# Strand, helix and loops: fitting a minibinder to a DUF4268 protein

The DUF4268 domain-containing protein of Actinomyces graevenitzii offers a binder an exposed strand edge and, beside it, a helix lined with aromatic and aliphatic side chains. A 91-residue minibinder covers both. All structures and binding effects described here come from computation, not from measurement.

Target sequence: MSFAIGSSRCHIEASQVHKRSELSVELYIDQDKDLFRSLYAMRETIEADAGLSFDWRELPNRKASRIVANKNVSFDDRDQWTEYFDWMIDTMLAIKTTFTKYL

Starting binder: MSREEARRERDELLRRLAEAASELGITFFVSLLDDPDDPSSRRAFSFRFRLPMSGSPRSPGSRSLLQEAFEAGLRLFFAAQEAQEEEEREQ

Predicted starting complex, target first:
Amino acid sequence: MSFAIGSSRCHIEASQVHKRSELSVELYIDQDKDLFRSLYAMRETIEADAGLSFDWRELPNRKASRIVANKNVSFDDRDQWTEYFDWMIDTMLAIKTTFTKYL
Amino acid sequence: MSREEARRERDELLRRLAEAASELGITFFVSLLDDPDDPSSRRAFSFRFRLPMSGSPRSPGSRSLLQEAFEAGLRLFFAAQEAQEEEEREQ
């Protein structure tokens, strides 16, 4: 029995991407294009449920597919850090609670 | 800041990340490639925090612990950037 019984090959990744001055939170789908396409077909409903717009990246030439929420930020602005962390956490929770309904 | 003080700060930040990993069932790692869709991202430095969809129960302290982990990631980045810049100036 594999680790991914409840969510197959999915996990959530939160990233602090300094080169692009952005926070990124995503559903990472490891090596399952059929799952990605199934979710993509329901994208309007999923985005309404999550209250977020996603960048839907099938990535046909890569093993993984990614469903991504981004926020442009300035990491040098330390006064904003708590708000950045809250956005990351809220977005991770929104992705988890929303996508669990469809996996 | 002395080298010893910088090392102690780095070790403390890594300890925060290890605590978050243990308590929340998350994994963190540093990536030199943070966007598989952008070949130029090979020079990007990022901290990634991975949470399985089949997660452990949510605890009342999970938000605070995640905030501390995310802060540790940013502080480690800036510490590493500063050290690299000093090394380059000395060459």

The binder's second strand pairs its backbone at F47, F49 and L51 with target Q16, A14 and I12. Its second helix lays L66, F70, L74 and F78 along the surface around target W81, F85 and I89, while loops reach the margins. Each round mutates the running best, initially this starting design, and mutations carry forward only if the variant ranks higher.

## The rim and the hydrophobic pockets

Round 1 combines A44R with F78L, and the variant ranks lower. In the binder's loop, arginine rests against target K19 just as alanine does. On the helix, leucine keeps target W81 but no longer reaches F75 or D76, so reduced coverage is a plausible cause. A salt bridge from binder D34 to target R20 also disappears.

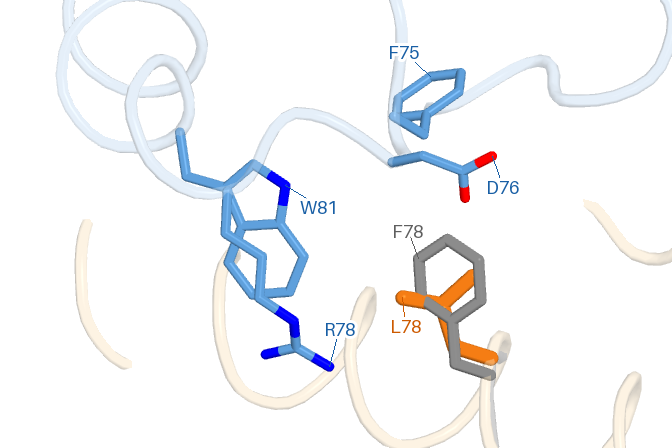
F78L beside target F75, D76, R78 and W81, with the old side chain in gray, the new one in orange and target residues in blue. The close-ups each come from a single predicted structure, whose polar contacts are dashed; a bond that most other predictions lack is treated as absent in the text.

Round 2 tries F45W and F77Y, for a predicted loss. Loop position 45 only grazes the target with either ring, and helix position 77 keeps its contact with target H18. Apart from the loss of the binder's D34 salt bridge, the contacts offer little explanation.

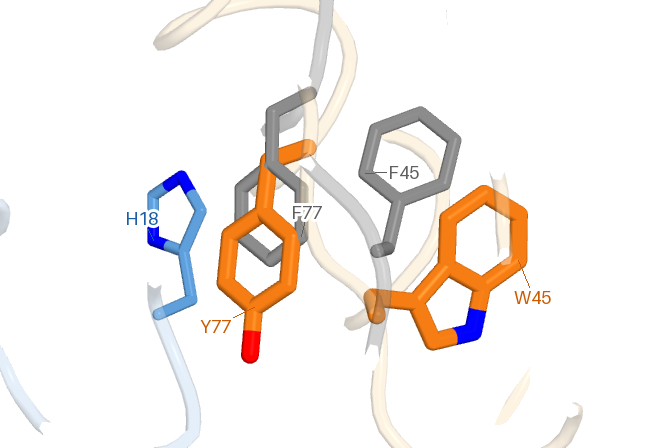
F45W and F77Y near target H18.

With M53G and G73T in round 3, predicted binding is reduced. The binder's loop methionine nestles among target C10, I12, L27, K96 and F99, and glycine gives up all of this. Threonine on the helix adds packing against target Q16, but binder F47 loses its backbone hydrogen bond there. The emptied pocket seems the likeliest cost.

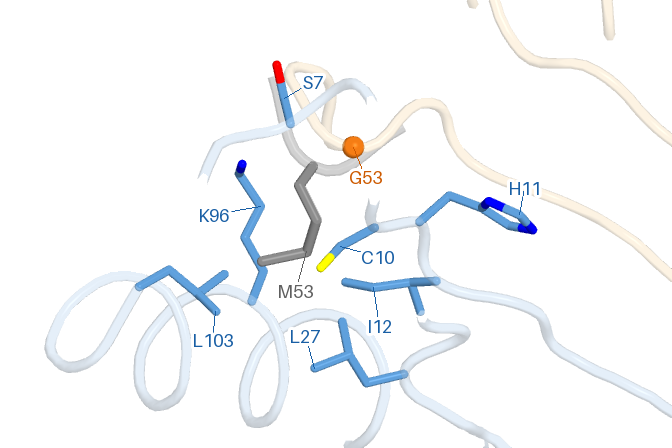
M53G among target C10, I12, L27, K96 and their neighbors.

Round 4 makes F70Y, F77A and F78K, and the predicted loss is large. The original helix rings cover a long stretch of the target: F70 lies against A14, F85, M88, I89 and M92, F77 against H18, and F78 against F75 and W81. The variant cannot be placed reliably, so its contacts are unknown. Burying a hydroxyl while removing nearby rings may be too disruptive.

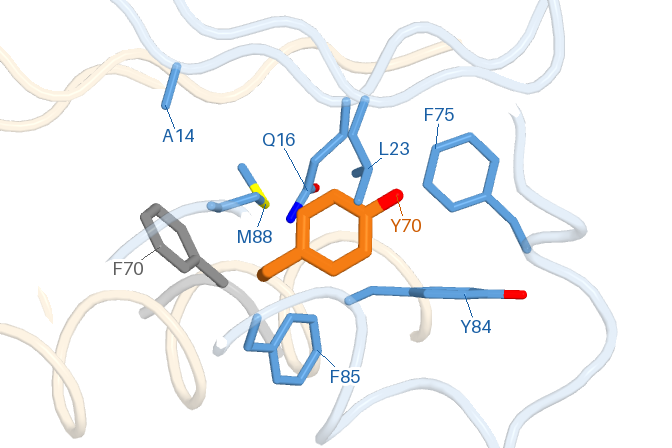
F70Y, with the variant laid onto the earlier design's pose, near target A14, Q16, F85 and M88.

In round 5, L66A with F78L ranks far lower. Both mutations shrink helix side chains, which in the running best cover target I89 and the patch around W81. No dependable binding arrangement emerges. F78L accompanies a smaller loss in round 1, which casts suspicion on L66A without isolating it.

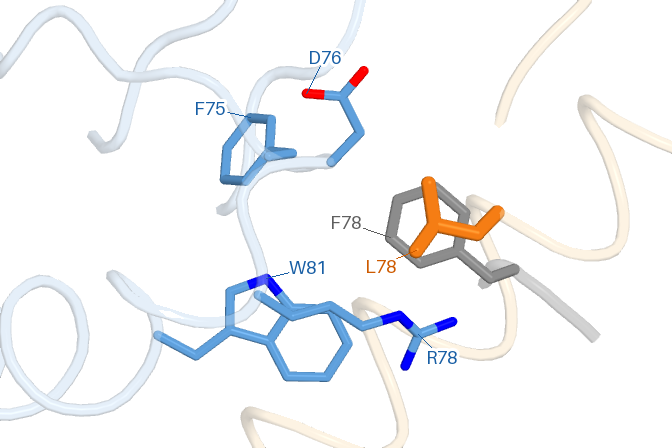
F78L with target F75, D76, R78 and W81.

## The helix face and its neighbors

Round 6 brings R48W, E71K and L74F, a set that is inferior by the score. Tryptophan removes the binder strand's salt bridge to target E13 and makes little contact in return. On the helix, lysine still lies against target W81 and F85, while phenylalanine reaches further, to L23 and Y84. The added packing evidently does not rescue the combination.

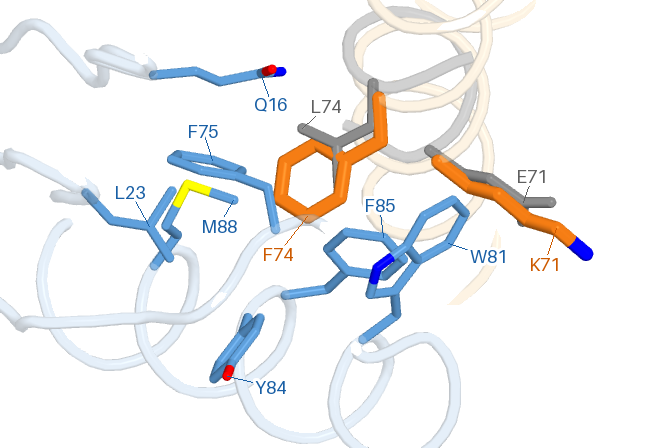
L74F and E71K against target L23, F75, W81, Y84 and F85.

Predicted binding is essentially unchanged by L51M, Q67M and F77I in round 7. Methionine at 51 preserves the strand's backbone bond to target I12 and its packing on M92. Helix position 67 trades a hydrogen bond to target D86 for packing against T82, F85 and I89, and isoleucine at 77 still meets target H18. These look like even exchanges, and none is kept.

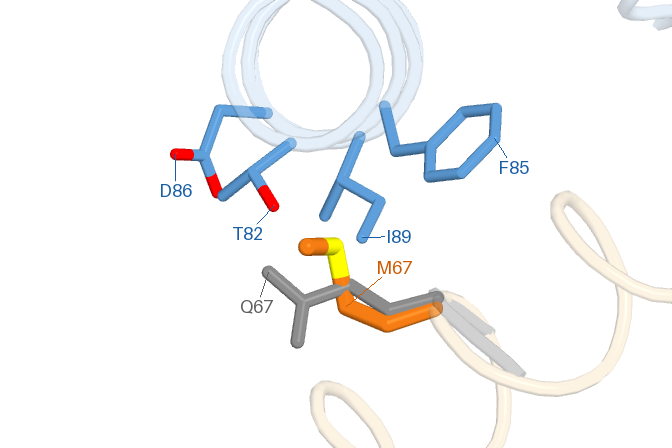
Q67M beside target T82, F85, D86 and I89.

Round 8 pairs the loop mutations P36H and R58F, which together are predicted to be harmless. Histidine loses proline's contacts with target R62 and R66. Phenylalanine extends the contact at 58 from target L93 to I89 and M92. The effects may cancel, or both may be small.

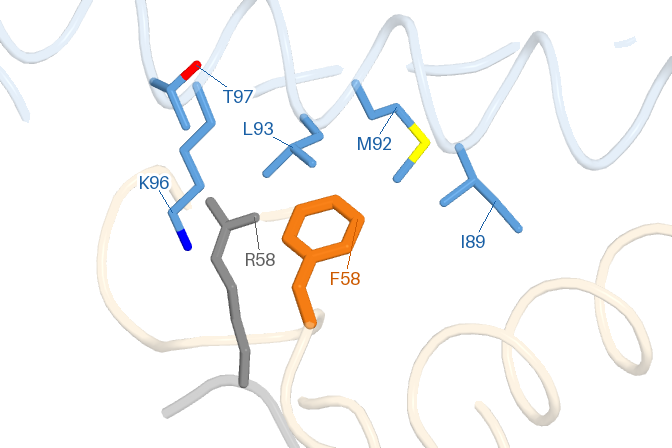
R58F near target I89, M92 and L93.

S46K, L51M and F70L give a predicted loss in round 9. The strand gains packing, with lysine against target S15 and V17 and methionine against I12. Leucine at 70, however, loses the ring's contacts with target A14 and M92. Since L51M is tolerated in round 7, a less well filled pocket is a reasonable explanation, although the lysine could contribute.

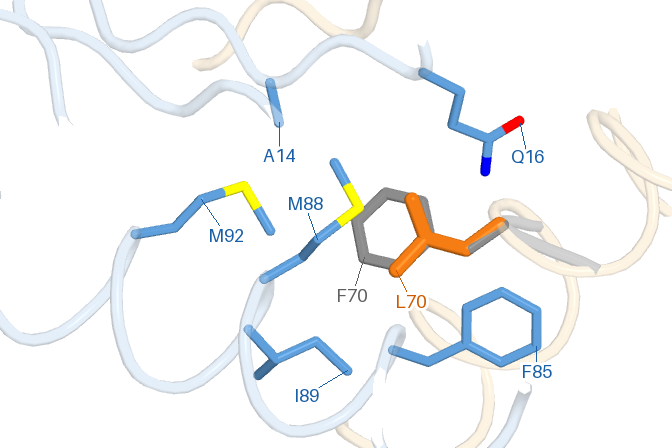
F70L among target A14, F85, M88, I89 and M92.

Round 10 combines R58G, F70L and L74Q, and ranks lower. Glycine all but releases target L93, and leucine again falls short of target A14 and M92. Glutamine at 74 retains the packing on target F75, W81 and F85 and adds a hydrogen bond to H18. The change shared with the previous round is F70L, which strengthens the case for the ring.

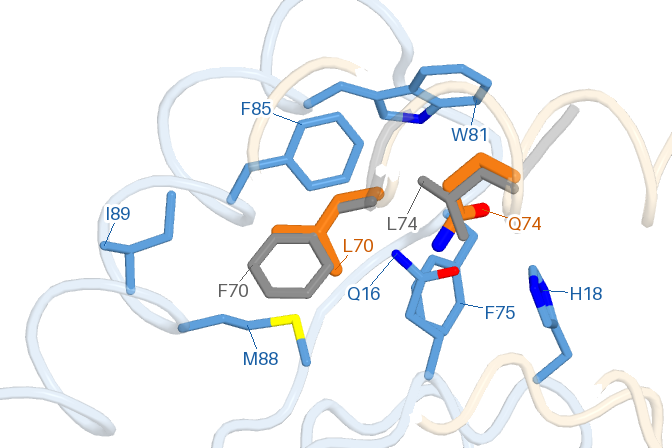
L74Q and F70L with target Q16, H18, W81, F85 and M88.

## The charged margins

In round 11, D34M with F78I is predicted to be harmful. Methionine cannot form the loop's salt bridge to target R20 and finds no stable partner. Isoleucine, like leucine at this position, touches target W81 but loses F75 and D76. The bridge also vanishes in the neutral rounds 7 and 8, so the missing ring is the stronger suspect.

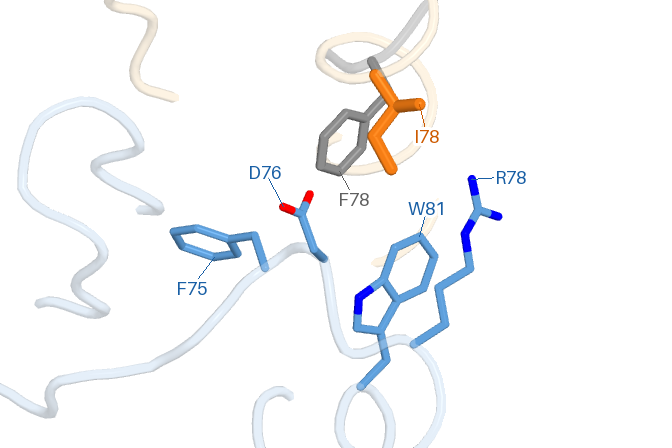
F78I beside target F75, D76, R78 and W81.

Round 12 makes D34T and E71K, and predicted binding is sharply reduced. Threonine loses the bridge to target R20, while lysine keeps the helix's packing on target W81 and F85. Contacts even appear elsewhere, including a salt bridge from binder D38 to target K19. Reversing the charge at 71 may be unfavorable near target R78, but the contacts do not explain so large a drop.

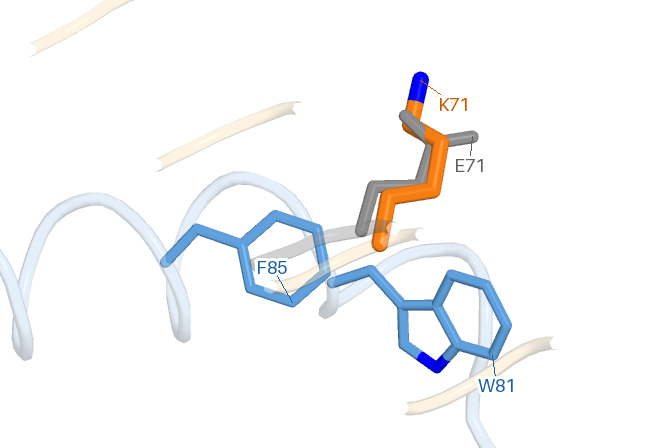
E71K against target W81 and F85.

The round 13 variant, D34S with R63F, is inferior by the score. Serine loses the link to target R20. Phenylalanine keeps the helix in touch with target I89 but cannot replace arginine's salt bridges to D86 and D90. The binder shifts, and its L66 and Q67 lose their contacts, suggesting that those charge pairs help position the helix.

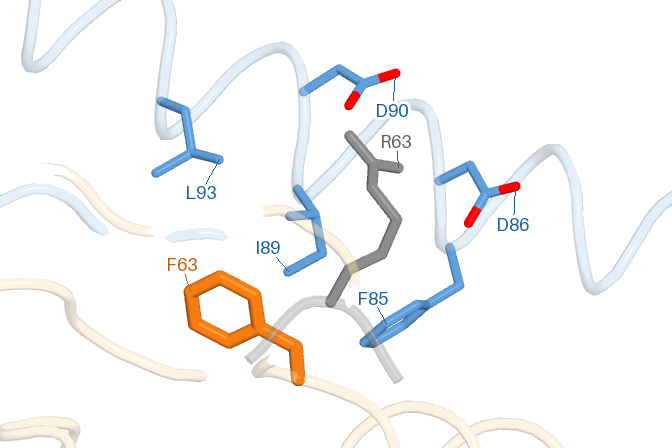
R63F near target D86, I89 and D90.

## Where strand and helix meet

Round 14 introduces F45K, F49Y and L74I, for a predicted loss. Loop position 45 remains peripheral, and the strand's tyrosine adds packing on target M88 and a hydrogen bond to Q16. Isoleucine at 74 picks up target H18 but stops packing against Q16 and F85. Its branched shape may suit this helix site poorly, though the mutations cannot be separated.

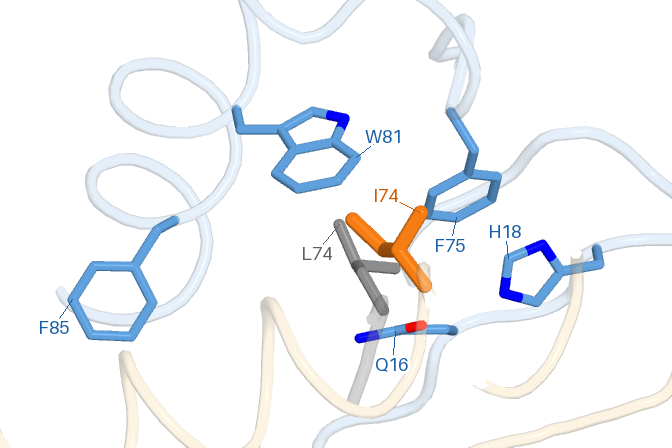
L74I among target Q16, H18, F75, W81 and F85.

S46Y, L74F and F78D rank lower in round 15. The strand's tyrosine hardly engages the target, and phenylalanine at 74 extends to target L23 and M88. Aspartate forms a salt bridge with target R78 but abandons the packing on F75, D76 and W81. An exposed charge pair is probably a poor substitute for that ring.

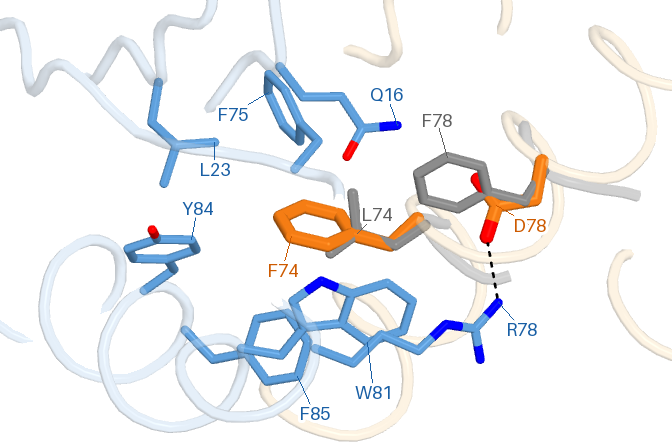
L74F and F78D with target L23, F75, R78, W81 and F85.

Round 16 tests L66G and E71W, and the result is far inferior by the score. Glycine removes the side chain that covers target I89 and tends to destabilize helices, while tryptophan adds bulk where glutamate meets target W81 and F85. Either could matter, and the modelled complex is too uncertain to show new contacts.

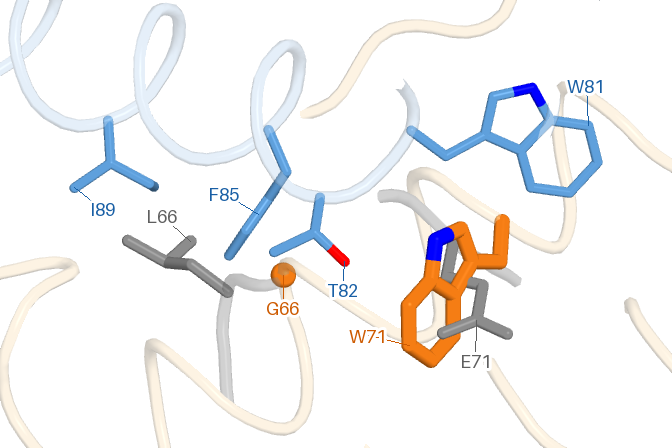
E71W and L66G near target W81, T82, F85 and I89.

In round 17, P36L, R48H and F77Y leave predicted binding about the same. Histidine replaces the strand's salt bridge to target E13 with hydrogen bonds and packing at E13 and S15, apparently a fair trade. Tyrosine keeps target H18. Leucine drops the loop's contacts with target R62 and R66, which again seem dispensable. The starting design remains the running best.

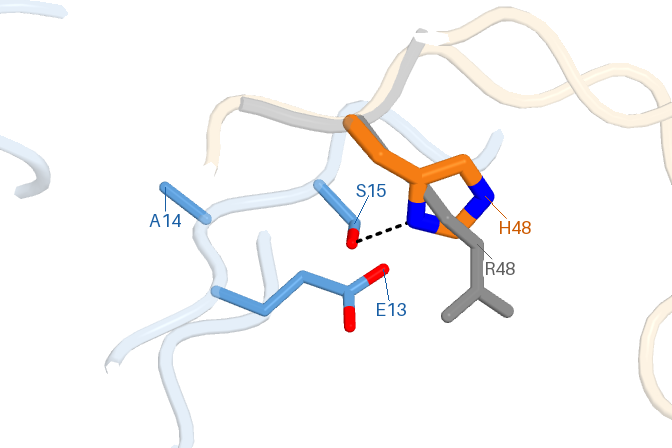
R48H beside target E13, A14 and S15.

Round 18 combines L51M, G55V and L74Q, for a predicted gain. Methionine adds side-chain packing on target I12, while valine, like the loop glycine it replaces, only brushes target K96. Glutamine keeps the packing on target F75, W81 and F85 and swaps a hydrogen bond at Q16 for one at H18. Elsewhere, binder Q67 gains a bond to the backbone of target T82 and binder F78 reaches H18, although binder F47 loses its backbone bond to Q16.

L51M and L74Q have each appeared in a lower-ranking variant, both times alongside F70L, so their value may depend on context. All three mutations enter the running best.

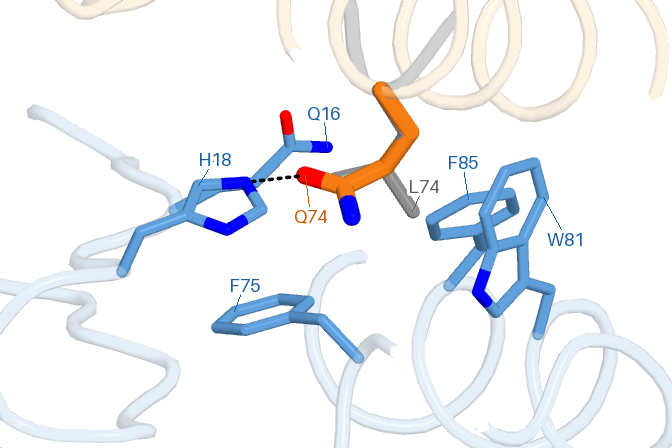
L74Q among target Q16, H18, F75, W81 and F85.

Round 19 adds F47Y and F77I to that design, and predicted binding is improved. Where phenylalanine only skims the target, tyrosine packs against S15, Q16 and M88 and regains the backbone bond to Q16. Isoleucine maintains the contact with target H18, which now pairs its backbone with binder F45 and loses its bond to binder Q74. Longer strand pairing may explain the gain, though neither mutation is tested alone. Both are kept.

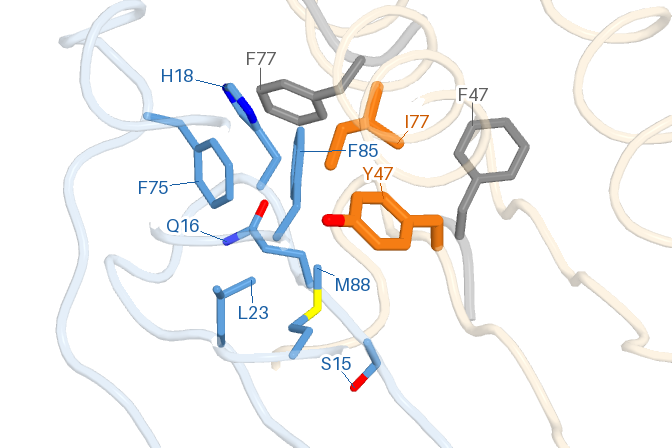
F47Y and F77I with target S15, Q16, H18 and M88.

## The interface as a whole

The best design overall carries F47Y, L51M, G55V, L74Q and F77I. It ranks far higher than the start, and its interface is predicted with confidence.

Final binder: MSREEARRERDELLRRLAEAASELGITFFVSLLDDPDDPSSRRAFSYRFRMPMSVSPRSPGSRSLLQEAFEAGQRLIFAAQEAQEEEEREQ

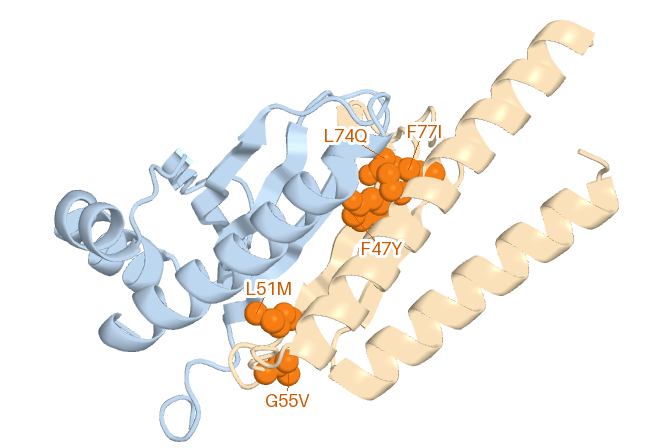
The final complex, with the target in pale blue, the binder in pale orange and side chains that differ from the start as orange spheres.

The predictions favor a binder whose residues 45 to 51 pair with the target backbone from H18 to I12. Tyrosine at 47 and methionine at 51 add packing in the best combination, and M53 fills the pocket by target C10 and I12. Positions 48 and 50 suit polar partners for target E13: arginine at both, with histidine tolerated at 48.

On the binder's helix, the predictions favor phenylalanine at 70 over target F85, M88 and M92, phenylalanine at 78 against target F75 and W81, and leucine at 66 on target I89. Glutamine at 74 combines packing with hydrogen bonding, while 77 accepts isoleucine as well as a ring. Complementary charges flank this core, with binder R63 facing target D86 and D90, and binder E71 bridging to target R78 in the final model.

The changes to avoid are replacing the rings at 70 and 78, shrinking 53 or 66, removing the charge at 63 and reversing it at 71. Every variant with such a change ranks lower, although each also carries other mutations. The loop contacts at 34 and 36 appear expendable, and the best design does without them.